# Designing an antibody against Rho-binding antiterminator

The target is Rho-binding antiterminator from Bacteroidota: MDHYQPISCDFYDELEARATLRRSCPIEFRDASGQVQTTEAVIKDLYIRSKVEYMLLSTGLDIRLDHLISVDGKPLPKAC

The starting antibody Fv is: VH: EVTLKESGPALVKPTQTLTLTCTFSGFSLTTSISEVGWIRQPPGKALEWLANIAGNDKKYYNPSLKNRLTISKDTSKNQVVLTMTNMDPVDTATYYCARVQLVFFYVWGQGTMVTVSS VL: DIQMTQSPSSLSASVGDRVTITCLASEDIDGYLAWYQQKPGKAPKLLIYAASLLQSGVPSRFSGSGSGTDYTLTISSLQPEDFATYYCQQTDDLPLTFGGGTKVEIK

Predicted complex (target, then binder):
Amino acid sequence: MDHYQPISCDFYDELEARATLRRSCPIEFRDASGQVQTTEAVIKDLYIRSKVEYMLLSTGLDIRLDHLISVDGKPLPKAC
Amino acid sequence: EVTLKESGPALVKPTQTLTLTCTFSGFSLTTSISEVGWIRQPPGKALEWLANIAGNDKKYYNPSLKNRLTISKDTSKNQVVLTMTNMDPVDTATYYCARVQLVFFYVWGQGTMVTVSS
Amino acid sequence: DIQMTQSPSSLSASVGDRVTITCLASEDIDGYLAWYQQKPGKAPKLLIYAASLLQSGVPSRFSGSGSGTDYTLTISSLQPEDFATYYCQQTDDLPLTFGGGTKVEIK
């Protein structure tokens, strides 16, 4: 699903905290094919491109925030 | 828990410069997307956006007030500072700082009333 | 600049009523719209973001809808704590702009 939905503002602050700590943590997400992936990485930045929110990982991977499943064991709240 | 609190003078004379400080806790202002903004509301009137600042120090100003506004931050103190020059009685308002996600103001400070009069 | 026209400017309603507030943008804002509630002497509180997404902790009787230039905030069954002023805000382009507000009063 390519339409972007902003994530919960509360979860956004959890991501900002993790990026500030600069510690490697497990990140679970859906890739472009819809498959669940898990990686261990540091969050290098959170940014906006064309009104879509992204996470930049230490591995060089960019993840749309609405494709995240969990960060550091904390699951994303369901949209709506 | 995310909180923000505005501080500064309650009374300013015309032509003086207003300096307001937003002290926040419960979040960091470090990444490109993390922002704090300032909004004001004259008594009994609508809200007016003033300025935003991002963790990467990118700054955004309401162009109608751009020549009068300066926004800055001190992330070591969890503070954002707004300066507004050449104050006039029409600038009398409650001034709010707020936490921003994707330009939504999702947590607001309690506000501080600033009166501009002789 | 994107102008936001909010209607009505005020309304009177009874507890239990369905209330609808409209916000009209001067150009297409593609669903980039927020709704805020403000009680006297208090800061605004975010209710709805991205036109239709409910902020955490906001009762489900609040809903947002719309597209293009026309947006609506609906309170399905008005409660005593809902008497307040409501503002829309476009979040599509700078400068960020707010509607003039809608005051909801007890009948």
């Amino acid at each position: 699903m390519d339409h972007y939905q902003p994530i919960s503002c509360d979860f956004y602050d959890e991501l900002e905290a993790r990026a500030t700590l600069r510690r490697s943590c497990p990140i679970e997400f859906r890739d472009a094919s819809g498959q669940v992936q898990t990686t261990e990485a540091v969050i290098k930045d959170l940014y906006i491109r064309s009104k879509v929110e992204y996470m930049l990982l230490s591995t060089g991977l960019d993840i749309r925030l609405d494709h995240l499943i969990s960060v550091d064991g904390k699951p994303l709240p369901k949209a709506c | 828990e995310v909180t923000l609190k505005e501080s500064g003078p309650a009374l300013v004379k015309p032509t003086q410069t207003l300096t307001l400080t937003c002290t926040f806790s419960g979040f960091s202002l470090t990444t490109s997307i993390s922002e704090v903004g300032w909004i004001r509301q004259p008594p009994g009137k609508a809200l007016e956006w003033l300025a935003n600042i991002a963790g990467n120090d990118k700054k955004y100003y309401n162009p109608s007030l751009k020549n009068r506004l300066t926004i800055s931050k001190d992330t070591s103190k969890n503070q954002v500072v707004l300066t507004m020059t050449n104050m006039d009685p029409v600038d009398t308002a409650t001034y709010y700082c707020a936490r921003v996600q994707l330009v939504f103001f999702y947590v607001w400070g309690q506000g501080t009333m600033v009166t501009v009069s002789s | 600049d994107i102008q936001m026209t909010q209607s009505p400017s005020s309304l009177s309603a009874s507890v239990g009523d369905r209330v609808t507030i409209t916000c009209l943008a001067s150009e297409d804002i593609d669903g980039y719209l927020a709704w805020y509630q403000q009680k006297p002497g208090k800061a605004p509180k975010l209710l709805i973001y991205a036109a239709s997404l409910l902020q955490s902790g906001v009762p489900s009787r609040f809903s947002g809808s719309g597209s293009g230039t026309d947006y609506t905030l609906t309170i399905s069954s008005l409660q005593p704590e809902d008497f307040a002023t409501y503002y829309c805000q476009q979040t599509d382009d700078l400068p960020l702009t707010f509607g003039g507000g809608t005051k909801v009063e007890i009948k």

All structures and binding effects here are predictions, so experiments might show something different.

## The target's Asp13 helix and Leu46 strand

H:Arg99 in CDR-H3 rests against target Tyr12 and forms a salt bridge with Asp13 (H: and L: mark the heavy and light chains, target residues have no prefix, and each chain is numbered sequentially). What does the replacement H:R99N do?

The mutant underperforms badly in silico and is set aside. It has no reliable modelled position on the target, so its contacts are unknown, but losing the positive charge beside an acidic helix is a likely cause.

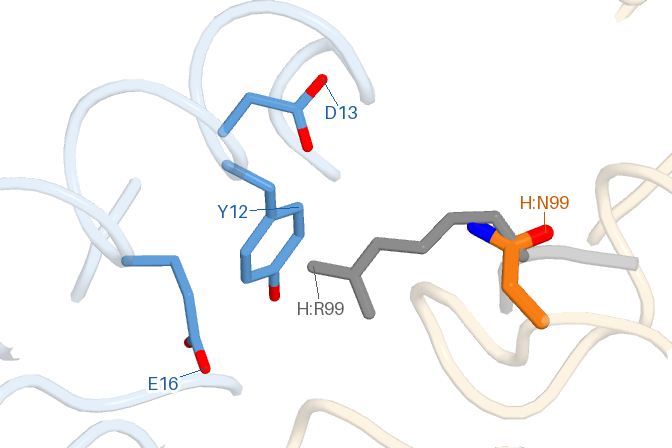
H:R99N near Tyr12, Asp13 and Glu16, with the old side chain gray, the new one orange and target residues blue. In every panel, a dashed line is a polar contact in that particular model; the description keeps to bonds found in a majority of the models.

H:Tyr106, also in CDR-H3, lies against Cys9 and hydrogen-bonds to Asp13. Can the smaller polar side chain of H:Y106N stand in for it?

The predicted effect is negative. Asparagine only grazes Cys9 and makes no bond to Asp13, while contacts elsewhere are both gained and lost. The broad surface of the ring is probably missed.

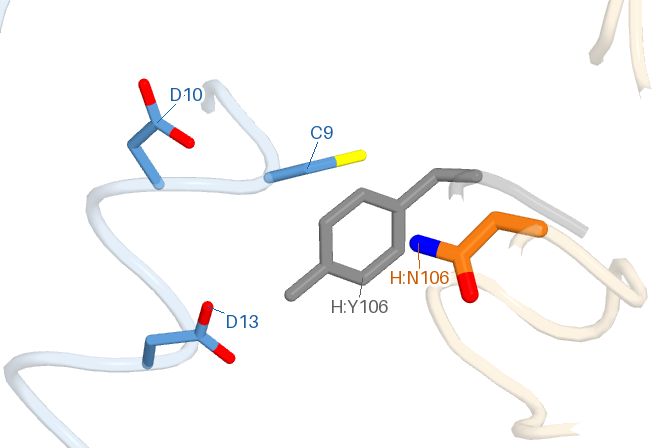
H:Y106N beside Cys9, Asp10 and Asp13.

In CDR-H1, H:Ile33 touches Tyr12, Leu46, Tyr47, Ile48 and Glu53, and its backbone hydrogen-bonds to Tyr12 and the Leu46 backbone. How does H:I33Y fare?

It is inferior by the score. Tyrosine keeps those neighbours and bonds to Glu53, but the backbone bond to Tyr12 disappears. The ring may be too bulky to sit comfortably against the strand.

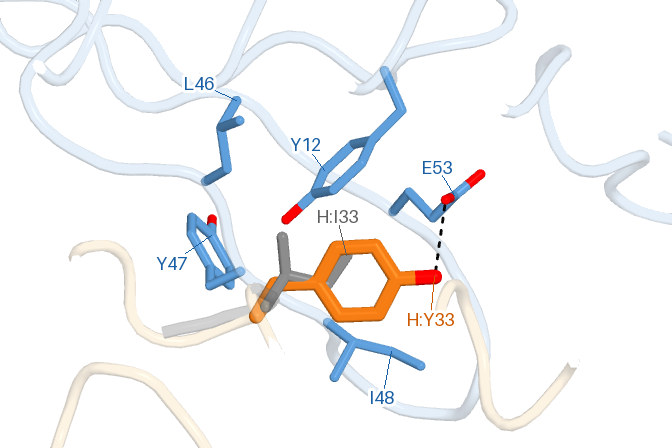
H:I33Y among Tyr12, Leu46, Tyr47, Ile48 and Glu53.

Nearby, H:Leu29 just brushes Glu16. Does shortening it with H:L29V matter?

The replacement is predicted to be harmless but offers no advantage, so leucine stays. Valine is equally peripheral, which probably explains the result, although L:Gln55 picks up a contact with Cys9.

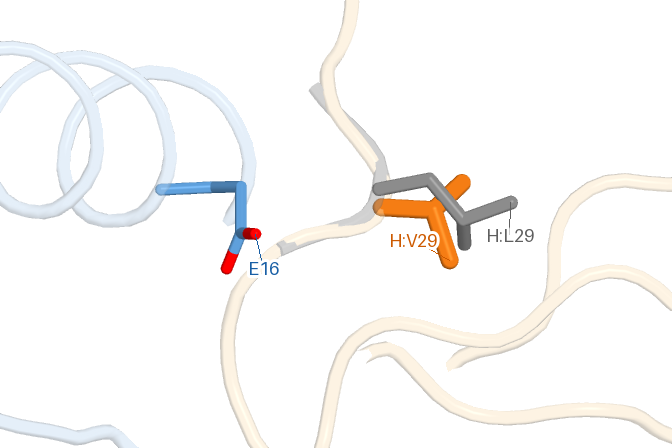
H:L29V near Glu16.

Methionine has a long, uncharged side chain. Can H:R99M take over from the arginine that meets Tyr12 and Asp13?

The predicted effect is strongly negative, and again the antibody cannot be placed with confidence. With both a polar and a hydrophobic substitute faring poorly, charge looks like the missing property.

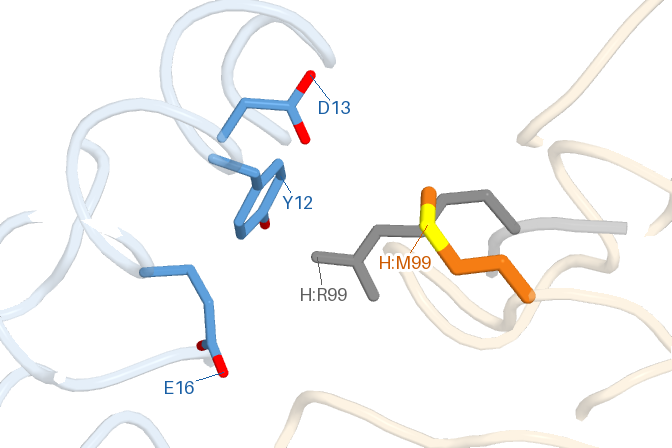
H:R99M beside Tyr12, Asp13 and Glu16.

H:Ile33 sits against Tyr12 and the Leu46 strand, within reach of acidic Glu53. What happens when H:I33R puts a positive charge there?

This mutant underperforms in silico, leaving the starting design in place. Arginine keeps the strand contacts but forms no salt bridge with Glu53. The backbone bond to Tyr12 goes, as does the bond from H:Ser28 to Thr20. Bulk may again be the trouble.

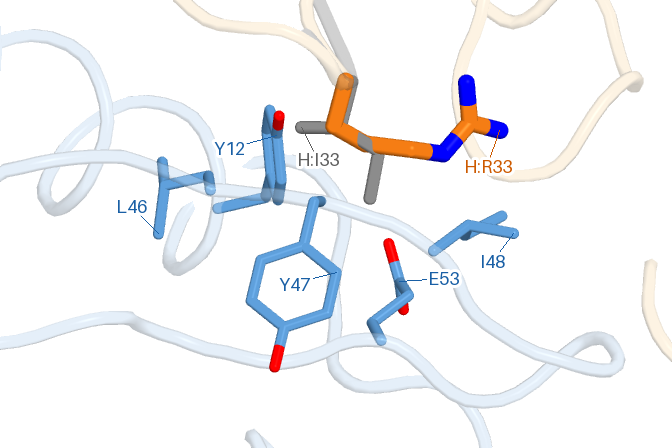
H:I33R among Tyr12, Leu46, Tyr47, Ile48 and Glu53.

## The heavy-chain loops around Glu53, Glu16 and Cys9

H:Gln101 in CDR-H3 leans on Tyr12 and hydrogen-bonds to Glu53 and the Ile7 backbone. What happens when H:Q101R puts a positive charge here?

The mutant outperforms the start in silico and becomes the best design so far. Arginine keeps the Ile7 bond and Tyr12 contact, lies along Ile7 and forms a salt bridge with Glu53, the likeliest source of the gain. Elsewhere, H:Phe104 meets Cys9 and L:Tyr49 bonds to the Ile7 backbone, while H:Ser28 lets go of Thr20.

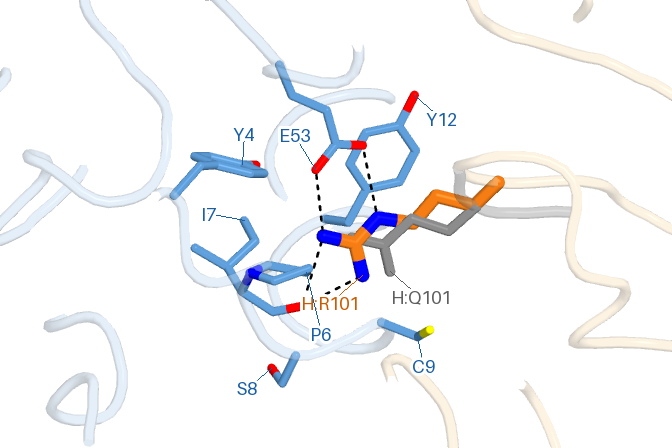
H:Q101R with nearby target residues including Ile7, Tyr12 and Glu53.

H:Val103, in the same loop, has no lasting contact with the target. Does H:V103N make a difference?

It is predicted to be helpful and is carried forward with H:Q101R. Asparagine makes no lasting contact either, so the interface contacts do not explain the gain.

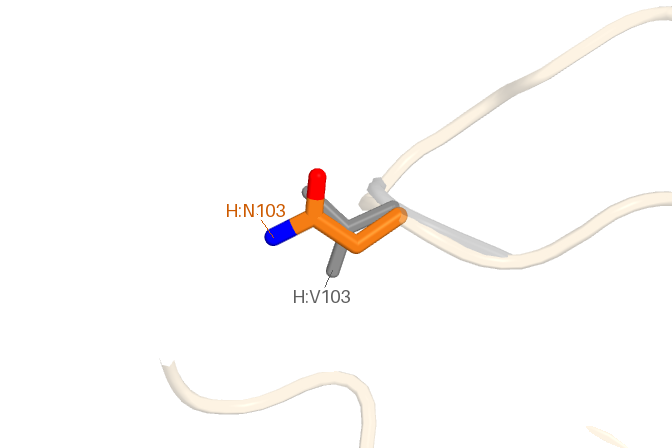
H:V103N, with no target residue close enough to be drawn.

H:Thr31 in CDR-H1 touches Glu16 and Leu46 and hydrogen-bonds to Glu16. What follows when H:T31V exchanges its hydroxyl for a methyl group?

The predicted effect is neutral, and threonine stays. The similarly shaped valine touches both residues without the bond, while H:Ser34 gains a bond to Glu16 that may compensate.

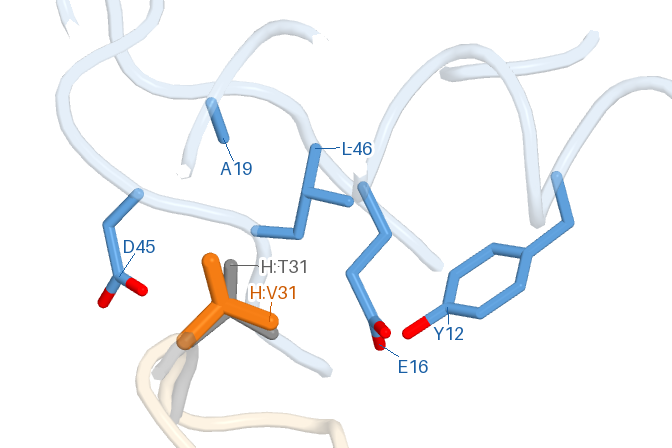
H:T31V with nearby target residues including Glu16 and Leu46.

H:Leu102 in CDR-H3 lies against Pro6 and Glu53. How does the polar ring of H:L102H compare?

It ties with the best design so far in silico and is not kept. Histidine leaves Pro6, touches Ile48, Lys51 and Glu53, and bonds to the Lys51 backbone, apparently an even trade.

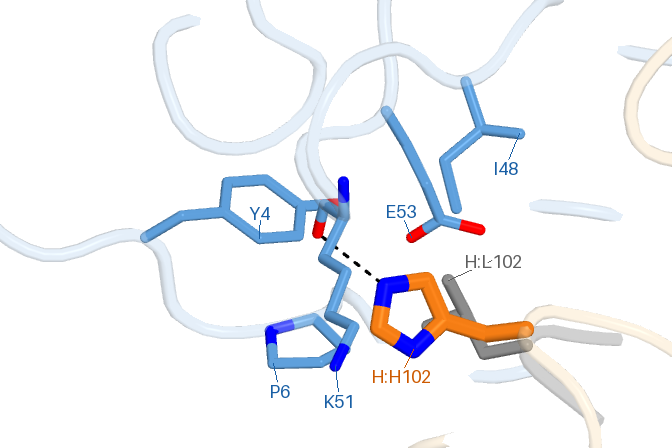
H:L102H among Tyr4, Pro6, Ile48, Lys51 and Glu53.

H:Tyr106 now touches both Cys9 and Asp13 and still hydrogen-bonds to the latter. What if H:Y106F removes only its hydroxyl?

Predicted binding is about the same, and tyrosine stays. Phenylalanine loses Asp13 but remains against Cys9. Set beside the asparagine mutant, this suggests that the ring matters more than the hydrogen bond.

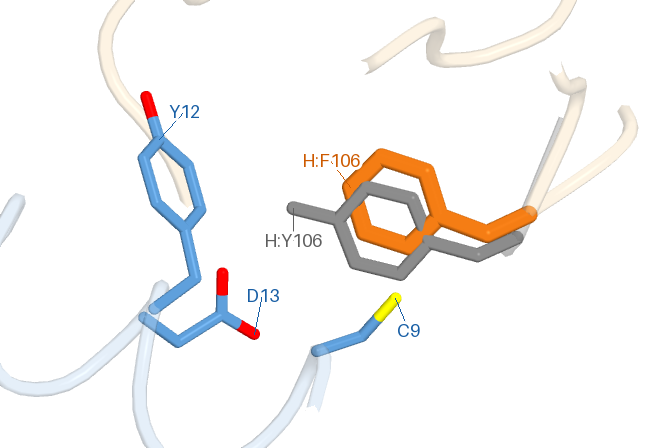
H:Y106F beside Cys9, Tyr12 and Asp13.

H:Arg101 contacts Ile7 and Tyr12 and pairs with Glu53. How does the interface respond to H:R101E?

The replacement is predicted to be very harmful. Glutamate still touches Tyr12, but it loses Ile7 and brings a negative charge close to Glu53. Repulsion is the likely cause, and light-chain contacts with Ile7 and Cys9 also vanish.

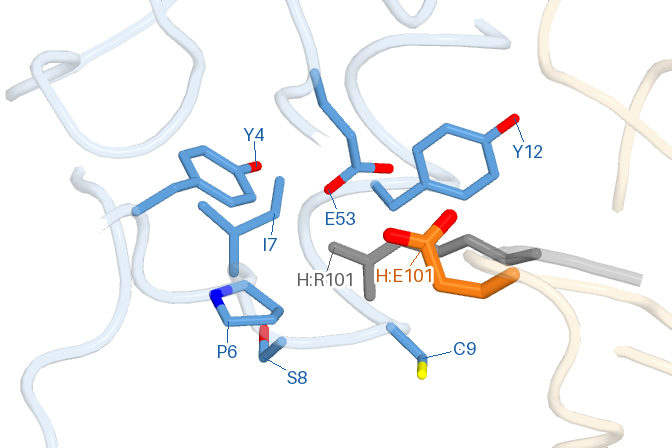
H:R101E with nearby target residues including Ile7, Tyr12 and Glu53.

H:Phe104 in CDR-H3 rests on Cys9. Can a different ring serve, as in H:F104H?

This mutant is far inferior by the score. The smaller, more polar histidine scarcely reaches Cys9, suggesting that the spot needs hydrophobic cover. Phenylalanine might also support the loop's shape, though the contacts cannot show that.

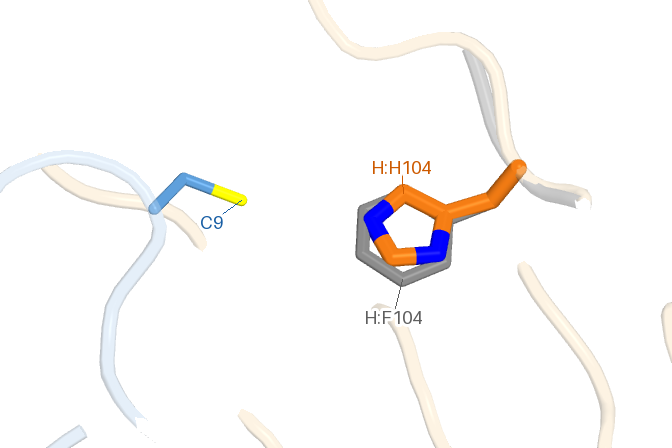
H:F104H beside Cys9.

## CDR-L2 and Asp10

L:Ser56 hydrogen-bonds to Asp10 on the target's helix. What does the extra methyl group of L:S56T do?

It makes no clear difference in silico, so serine stays. Threonine keeps the bond and also rests against Asp10, but a methyl beside a charged side chain probably adds little.

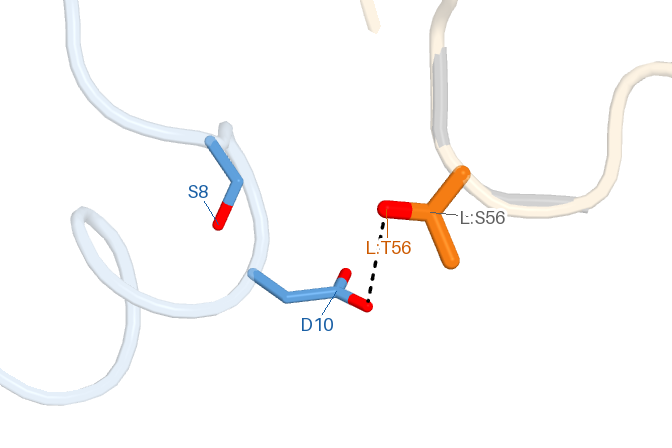
L:S56T near Ser8 and Asp10.

## The heavy-chain loops along the strand and helix

H:Ile33 still touches Tyr12, Glu53 and the strand from Leu46 to Ile48. What comes of trimming it to a methyl with H:I33A?

The predicted effect is positive, and the replacement joins the best design so far. Alanine gives up Tyr12 and Glu53 but keeps the strand contacts and the backbone bond to Leu46. Given the tyrosine and arginine results, a small side chain plausibly lets the backbones pair with less crowding.

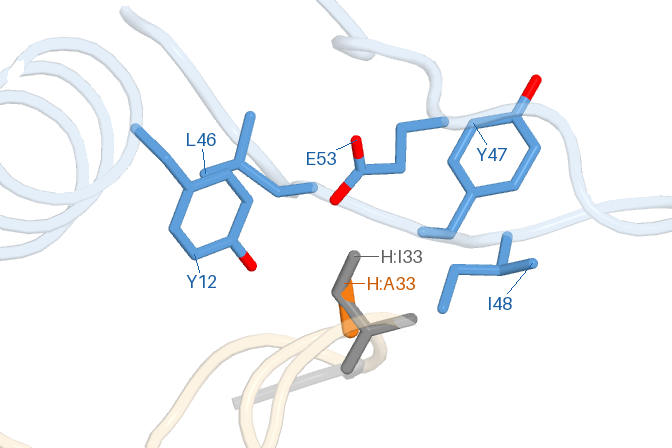
H:I33A among Tyr12, Leu46, Tyr47, Ile48 and Glu53.

H:Arg99 retains its salt bridge with Asp13. How does lysine manage there, in H:R99K?

The two are level by the score, and arginine stays. Lysine bridges to both Asp13 and Glu16, while H:Thr31 loses its hold on Glu16. This supports the inference that positive charge is the main requirement here.

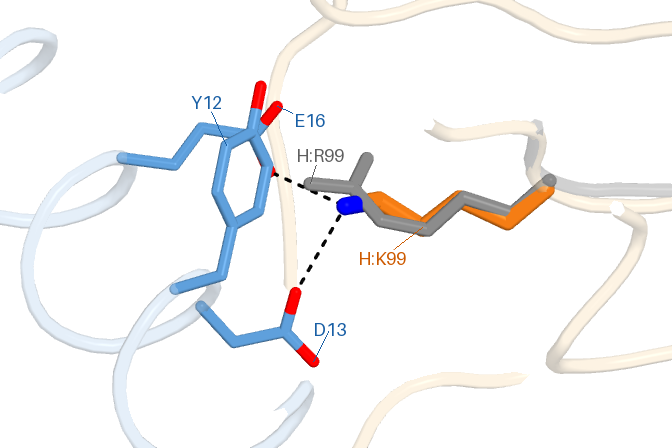
H:R99K beside Tyr12, Asp13 and Glu16.

H:Leu102 now touches Pro6, Ile48 and Glu53. What does the larger side chain of H:L102Y bring?

It is predicted to be neither helpful nor harmful, so leucine stays. Tyrosine keeps Pro6 and Glu53, exchanges Ile48 for Tyr4 and Lys51, and bonds to the Lys51 backbone. The site seems to accept several shapes equally well.

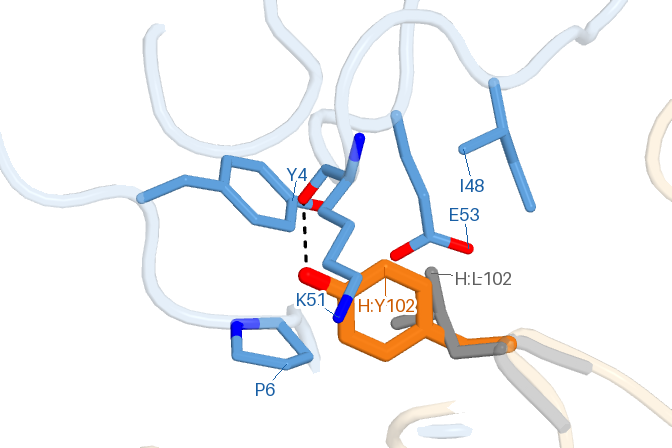
H:L102Y among Tyr4, Pro6, Ile48, Lys51 and Glu53.

## The whole interface

The best design overall carries H:I33A, H:Q101R and H:V103N. It far outperforms the start in silico, and its interface is modelled with confidence.

Its sequence is: VH: EVTLKESGPALVKPTQTLTLTCTFSGFSLTTSASEVGWIRQPPGKALEWLANIAGNDKKYYNPSLKNRLTISKDTSKNQVVLTMTNMDPVDTATYYCARVRLNFFYVWGQGTMVTVSS VL: DIQMTQSPSSLSASVGDRVTITCLASEDIDGYLAWYQQKPGKAPKLLIYAASLLQSGVPSRFSGSGSGTDYTLTISSLQPEDFATYYCQQTDDLPLTFGGGTKVEIK

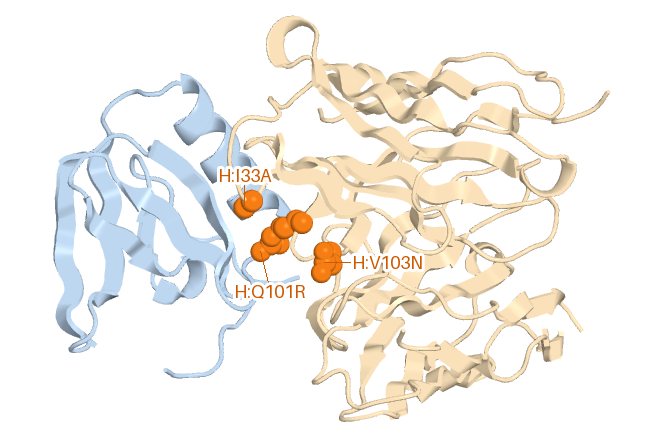
The final complex, with the target pale blue, the binder pale orange and side chains that differ from the start as orange spheres.

The predictions favor positive charges facing the target's acids: arginine or lysine at H:99 for Asp13, and arginine at H:101 for Glu53 and the Ile7 backbone. They also favor hydrophobic rings over Cys9, with phenylalanine at H:104 and tyrosine or phenylalanine at H:106. Along the strand, where H:Ser32 and H:Ala33 bond to the Leu46 backbone, a small side chain at H:33 does best. Asparagine is preferred to valine at H:103, for reasons that remain unclear.

The light chain adds contacts, including L:Tyr49 with Pro6 and Ile7 and L:Asp92 with Lys51, whose importance is untested. H:29, H:31, H:102 and L:56 tolerate the replacements tried without predicted gain. The choices to avoid, by these predictions, are an uncharged H:99, an acidic H:101, added bulk at H:33, and smaller, more polar side chains at H:104 or H:106.